The target was a PIN domain-containing protein from Psychrobacter: MADICILDTSIILNILNVPNKNQNRVEVLDEFKTYAESNCRFIIPLVVAVEVGNHISQNGNGDTRREIAKQFVDMMQKTFDGSSPFEISNFDLKLEWRNWINEFIVRAGQNKTATKPNEGMSLTDLSIIKEYEDIQDKNKANRNKHVQVFIWSLDSDLIHYGHSY

The starting design was a 76-residue minibinder: SEGFRREIQRIFREFKGTVKRVPEGRERALDETKEILRRARSVEKRMKKAGVQDKDVIRMLYKFIWLVEYKIRQEQ

The site combined a target helix bearing Leu29, Phe32, Lys33, Ala36 and Glu37, a loop and strand running from Asn39 to Phe42, and a second loop around Ser83 to Phe86. The binder met this surface mainly through its third helix. All structures and binding changes here were computed by a model that scored predicted interfaces, and none was measured. Each mutant was built on and compared with the baseline, the best design up to that point.

## Mutant 1: Arg73Glu

Arg73Glu, in the binder's third helix, ranked better and became the baseline. The arginine had made no lasting contact with the target, whereas the glutamate formed a salt bridge with target Arg25. This pairing of opposite charges probably explained the gain.

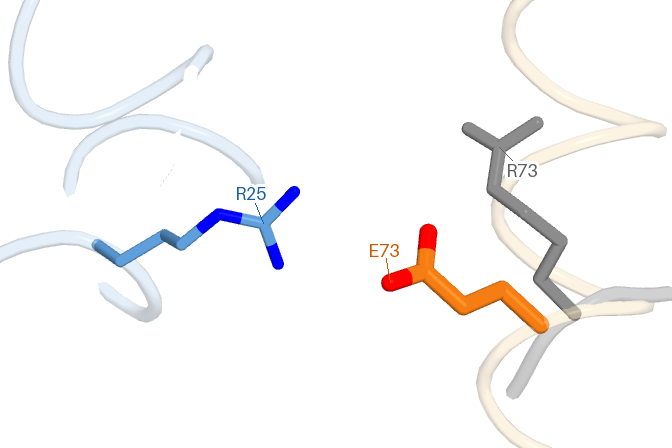
Arg73Glu beside target Arg25, with the old side chain gray, the new one orange and the target blue. These views use one predicted model apiece and draw its polar contacts as dashes; only those that persist from model to model count as bonds in the text.

## Mutant 2: Lys63Trp

With Lys63Trp, predicted binding was far weaker. The lysine, midway along the third helix, had hydrogen-bonded to target Asn39 and the Cys40 backbone while resting against Ala36, Phe42 and Pro85. Tryptophan touched only Ala36 and Glu37, and binder Arg59 lost its salt bridge to target Glu87. The rigid ring apparently could not reach the loop as the flexible lysine had.

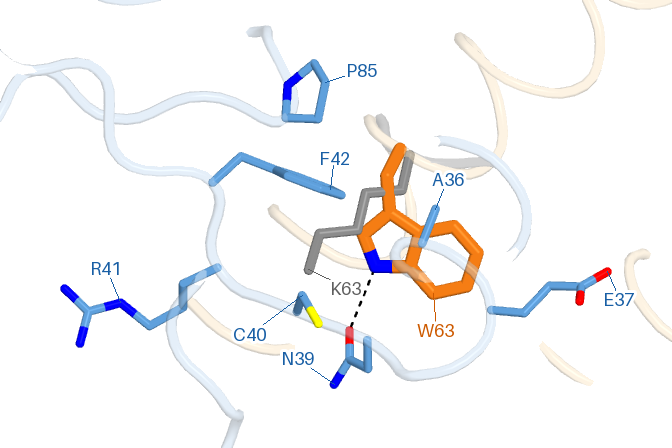
Lys63Trp with target Ala36, Glu37, Asn39, Cys40, Phe42 and Pro85.

## Mutant 3: Arg59Glu

Arg59Glu was inferior by the score. Reversing this third-helix charge turned a salt bridge with target Glu87 into a likely repulsion. Binder Lys55 paired with Glu87 instead, and binder Asp56 hydrogen-bonded to target Asn39, but these evidently did not make up the loss.

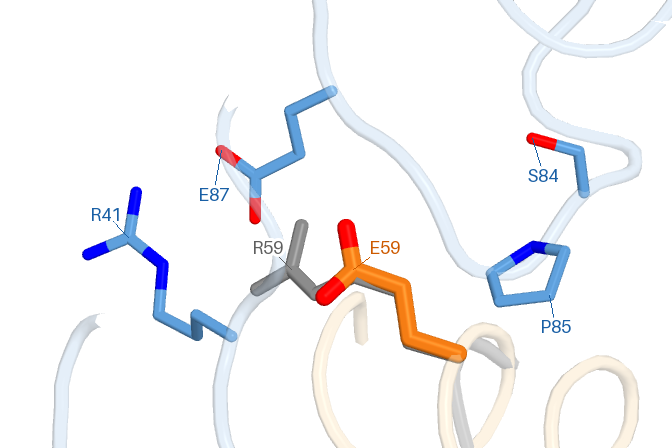
Arg59Glu near target Arg41, Ser84, Pro85 and Glu87.

## Mutant 4: Lys16Arg

Lys16Arg left the ranking essentially unchanged and was not kept. At this first-helix position both side chains were positive and only grazed target Glu37, so there was little to distinguish them.

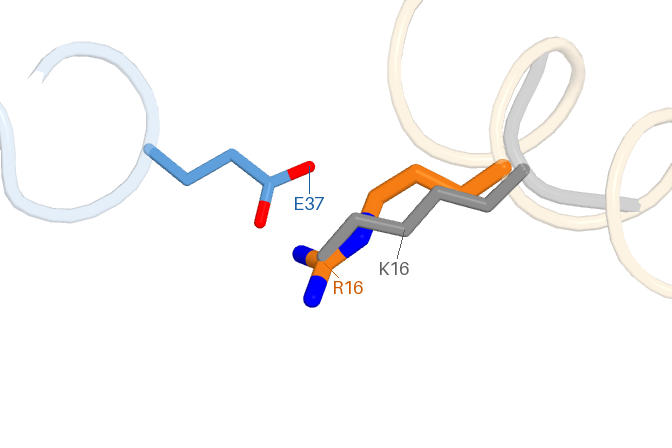
Lys16Arg and target Glu37.

## Mutant 5: Tyr62Thr and Lys63Glu

Tyr62Thr with Lys63Glu ranked worse. The threonine stayed against target Ser83 and Ser84 but lost the tyrosine's contact with Pro85. The glutamate, lacking lysine's donor group, gave up the hydrogen bonds to target Asn39 and Cys40. The binder shifted, bringing its first helix against target Lys33 and separating its Arg59 from target Glu87. Either substitution could have been responsible.

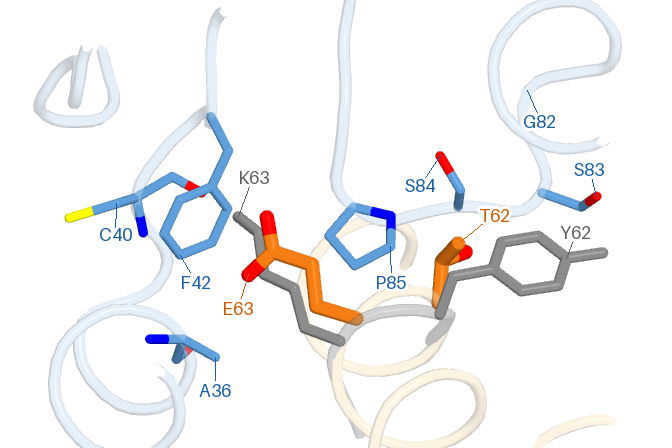
Tyr62Thr and Lys63Glu among target Cys40, Phe42, Ser83, Ser84 and Pro85.

## Mutant 6: Trp66Thr and Leu67Trp

The third-helix pair Trp66Thr and Leu67Trp scored about level with the baseline, which stayed in place. Thr66 retained target Phe32 and Pro85 but lost Phe86. Trp67 left target Phe32 and Ala36 to lie against Lys33 and Glu37, and binder Gln74 reached target Leu29. Gains and losses in packing may have cancelled.

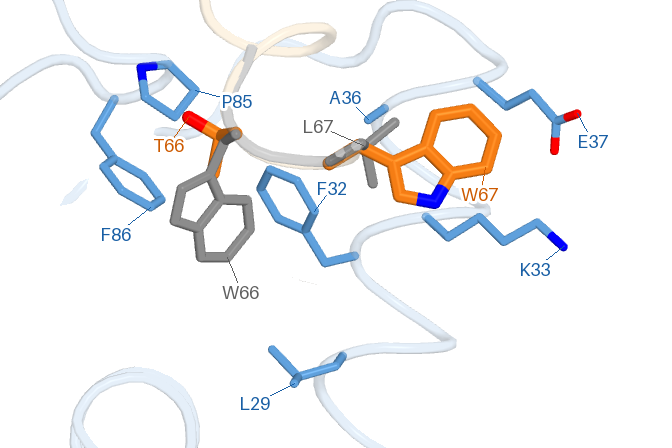
Trp66Thr and Leu67Trp with target Phe32, Lys33, Glu37, Pro85 and Phe86.

## Mutant 7: Tyr62Ser and Leu67His

Combining Tyr62Ser and Leu67His weakened predicted binding. The serine stayed on the target loop and hydrogen-bonded to the Ser83 backbone, while the histidine traded leucine's contacts with target Phe32 and Ala36 for Glu37. Binder Gln74 added hydrogen bonds to target Asp30 and Lys33. The new polar contacts seemingly did not repay the loss of nonpolar surface.

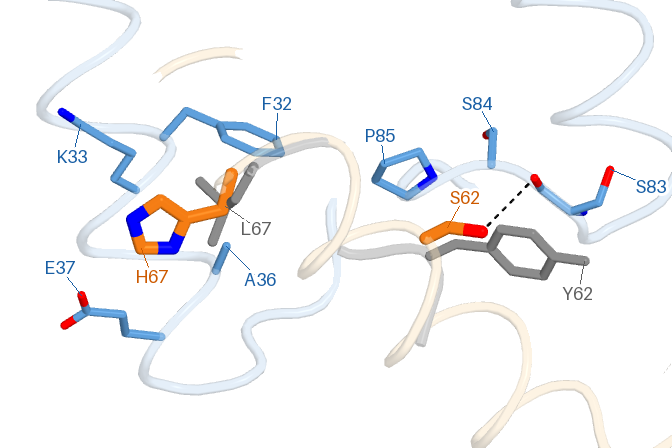
Tyr62Ser and Leu67His with target Phe32, Lys33, Ala36, Glu37 and Ser83.

## Mutant 8: Lys63Ser and Trp66Leu

Lys63Ser with Trp66Leu was superior by the score, and both substitutions were carried forward. Leucine covered the same hydrophobic target residues as tryptophan: Phe32, Pro85 and Phe86. Serine touched only target Ala36, giving up the lysine's hydrogen bonds. However, binder Arg59 left target Glu87 and hydrogen-bonded to the side chain and backbone of Asn39, which also gained a backbone hydrogen bond with binder Asp56. The small serine may have made room for the arginine, although neither substitution was tested alone.

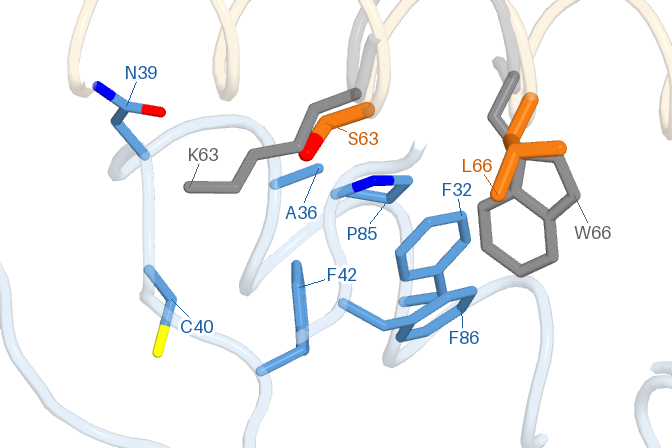
Lys63Ser and Trp66Leu with target Phe32, Ala36, Asn39, Pro85 and Phe86.

## Mutant 9: Arg59Asn and Ser63Glu

Arg59Asn plus Ser63Glu ranked far worse. In the baseline, the arginine hydrogen-bonded to target Asn39 and Cys40 and lay against Arg41 and Pro85, but the shorter asparagine kept only Pro85. The glutamate met target Phe32 and Lys33, close to the like charge of Glu37. The binder shifted, and new salt bridges from its second helix to target Lys78 and Asp81 apparently could not compensate.

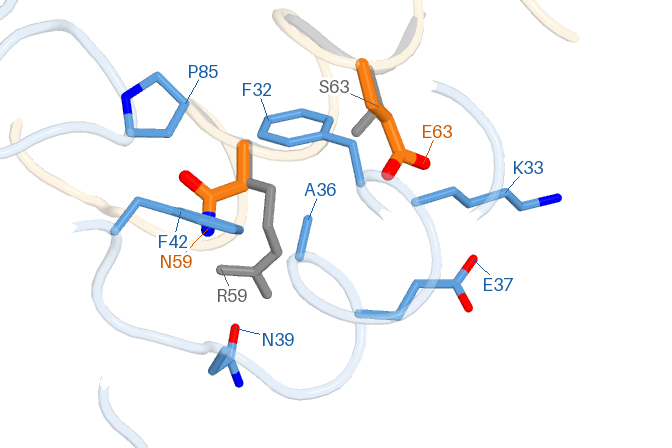
Arg59Asn and Ser63Glu near target Phe32, Glu37, Asn39 and Pro85, with the old binder overlaid on the new pose.

## Mutant 10: Arg59Glu and Leu66Met

Arg59Glu together with Leu66Met gave much weaker predicted binding. Methionine kept the leucine's contacts and added target Ile15. Glutamate lost the hydrogen bonds to target Asn39 and Cys40 and sat beside the negative Glu87, while binder Asp56 and Met60 also let go of target Asn39. Position 59 was therefore the likelier cause.

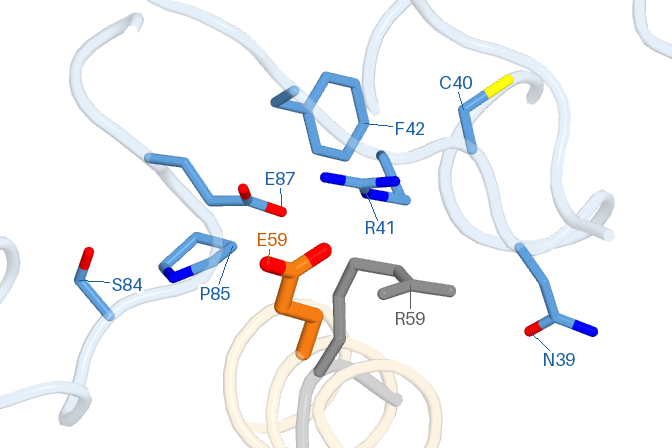
Arg59Glu with target Asn39, Cys40, Arg41 and Glu87.

## Mutant 11: Arg59Gln and Ser63Leu

The Arg59Gln and Ser63Leu mutant was markedly inferior by the score. Glutamine, though able to donate hydrogen bonds, touched only target Pro85. Leucine met target Phe32 and Lys33 in place of the serine's Ala36, and the binder moved off Asn39 as in mutant 9. Polarity alone seemed insufficient at position 59, though added bulk at 63 may have contributed.

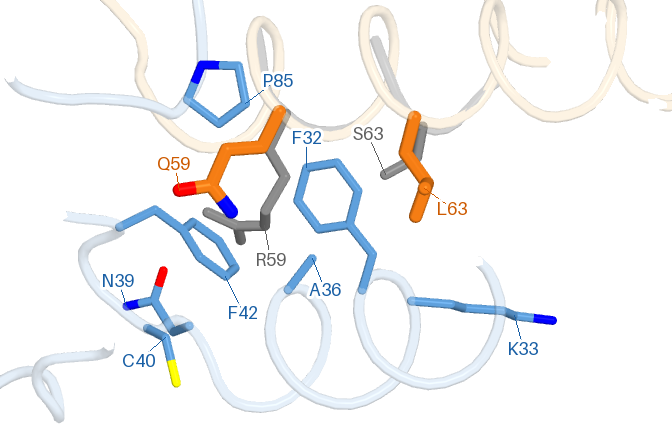
Arg59Gln and Ser63Leu near target Phe32, Lys33, Asn39 and Pro85, with the old binder overlaid on the new pose.

## Mutant 12: Arg59Val

Arg59Val ranked far worse. Valine touched target Ala36 and Pro85, but its nonpolar side chain could not replace the hydrogen bonds to Asn39 and Cys40. The binder shifted much as in mutants 9 and 11 even with Ser63 intact, suggesting that losing the arginine was enough to explain those results too.

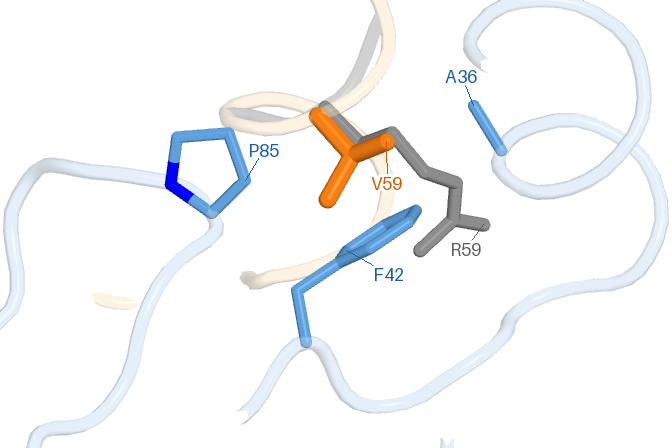
Arg59Val near target Ala36, Phe42 and Pro85, with the old binder superimposed on the new pose.

## Mutant 13: Lys48Gln

Lys48Gln, in the binder's second helix, made no appreciable difference to predicted binding and was not retained. The lysine had only brushed target Ser83, and the glutamine found no consistent partner, as might be expected at the rim of an interface.

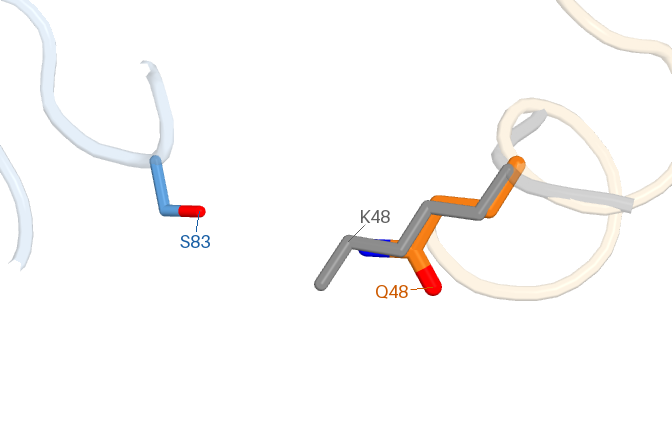
Lys48Gln and target Ser83.

## Mutant 14: Arg59Tyr

For Arg59Tyr, predicted binding was far weaker. The mutant could not be placed reliably on the target, so its contacts offered no explanation. Loss of the arginine's hydrogen bonds to target Asn39 and Cys40 was a plausible cause.

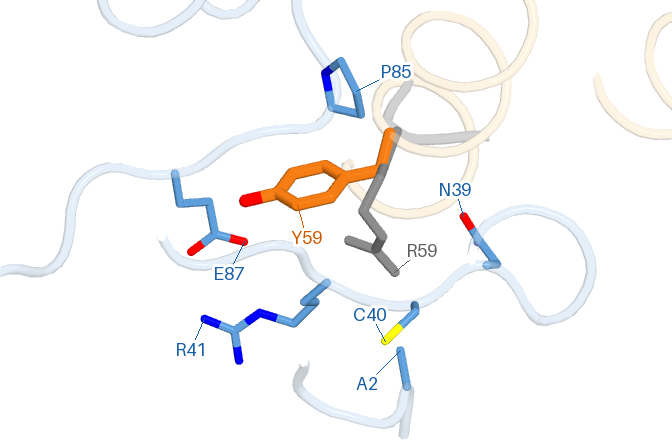
Arg59Tyr laid onto the earlier design's pose, near target Asn39, Cys40, Arg41 and Pro85.

## Mutant 15: Leu67Gln and Tyr70Gln

Leu67Gln with Tyr70Gln was inferior by the score. Gln67 kept target Phe32 and Lys33 but lost Ala36. One helical turn along, Gln70 kept target Leu29 and hydrogen-bonded to Arg25, but lost the tyrosine's contacts with Ile15 and Phe32. Binder Met60 also came away from target Asn39. The amides probably covered this largely hydrophobic surface less well.

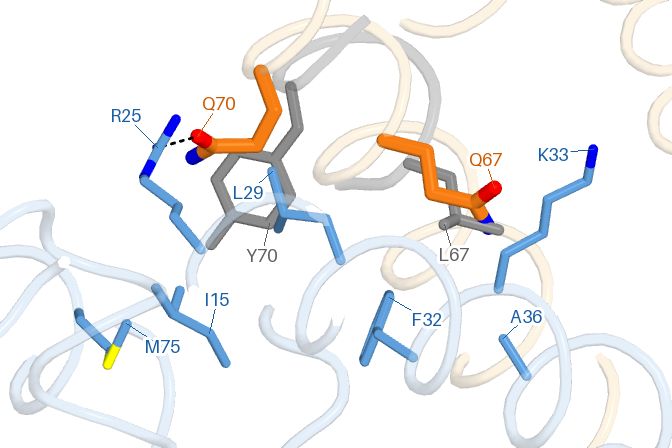
Leu67Gln and Tyr70Gln with target Ile15, Arg25, Leu29, Phe32 and Ala36.

## Mutant 16: Phe12Tyr and Ala40Tyr

Phe12Tyr and Ala40Tyr together strengthened predicted binding, and both entered the baseline. In the binder's first helix, Tyr12 kept the ring contact with target Glu37 and added a hydrogen bond to it, which phenylalanine had no hydroxyl to make. Binder position 40, in the second helix, had no stable target contact before or after. The hydrogen bond was the more visible explanation, but an indirect effect of Tyr40 could not be excluded.

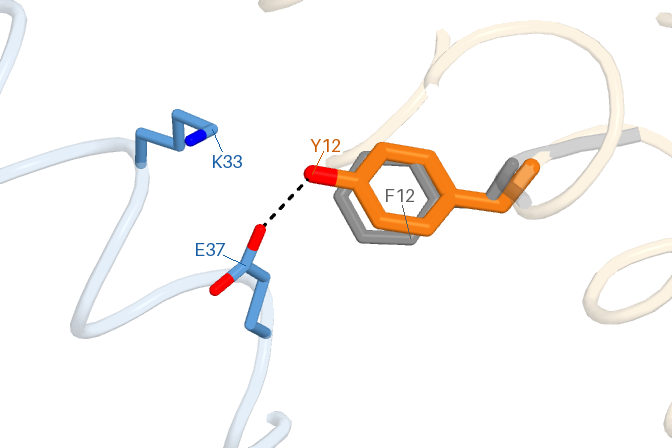
Phe12Tyr beside target Lys33 and Glu37.

## Mutant 17: Tyr62Ser and Glu73Trp

Tyr62Ser with Glu73Trp ranked worse. The serine kept target Ser84 and Pro85 but lost Ser83. The tryptophan lay against target Asn17 and Arg25, with no charge to sustain the salt bridge. Either loss could have outweighed the packing gained elsewhere along the third helix.

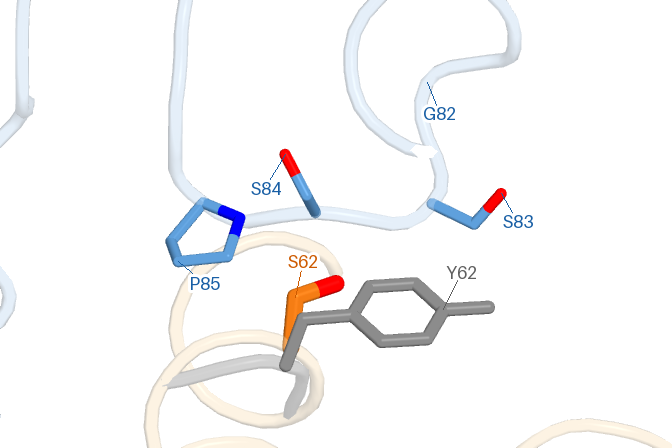
Tyr62Ser with target Gly82, Ser83, Ser84 and Pro85.

## The best design and its lessons

Mutant 16 was the best overall and ranked far better than the start. It carried Phe12Tyr, Ala40Tyr, Lys63Ser, Trp66Leu and Arg73Glu, and its interface was predicted with confidence.

Its sequence was: SEGFRREIQRIYREFKGTVKRVPEGRERALDETKEILRRYRSVEKRMKKAGVQDKDVIRMLYSFILLVEYKIEQEQ

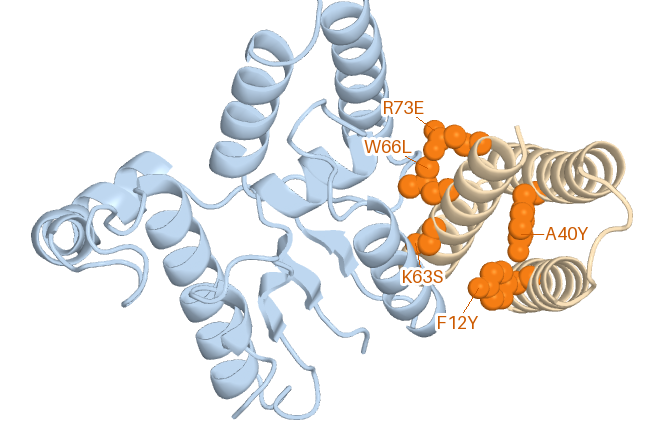
The final complex, with the target pale blue, the binder pale orange and the side chains that differ from the start as orange spheres.

Above all, the predictions favored arginine at binder position 59, hydrogen-bonded to the target's Asn39 and Cys40 loop with support from binder Asp56 and Met60. Every mutant that replaced it ranked worse, even though it sat near the like charge of target Arg41. One turn along, they favored a small serine at position 63, introduced together with leucine at 66.

Over the target's hydrophobic patch of Leu29, Phe32, Ala36, Pro85 and Phe86, the favored binder residues were nonpolar or aromatic: Tyr62, Leu66, Leu67 and Tyr70. That evidence came from paired substitutions, and positions 66 and 67 tolerated one joint exchange of sizes. At the edges, the predictions preferred matched polar partners, with binder Glu73 facing target Arg25 and, less certainly, binder Tyr12 facing target Glu37.

The predictions argued against neutral or acidic residues at binder position 59 and tryptophan at 63. More tentatively, they disfavored glutamate or leucine at 63, small polar residues at 62, and trading hydrophobic packing for polar side chains at 67 and 70.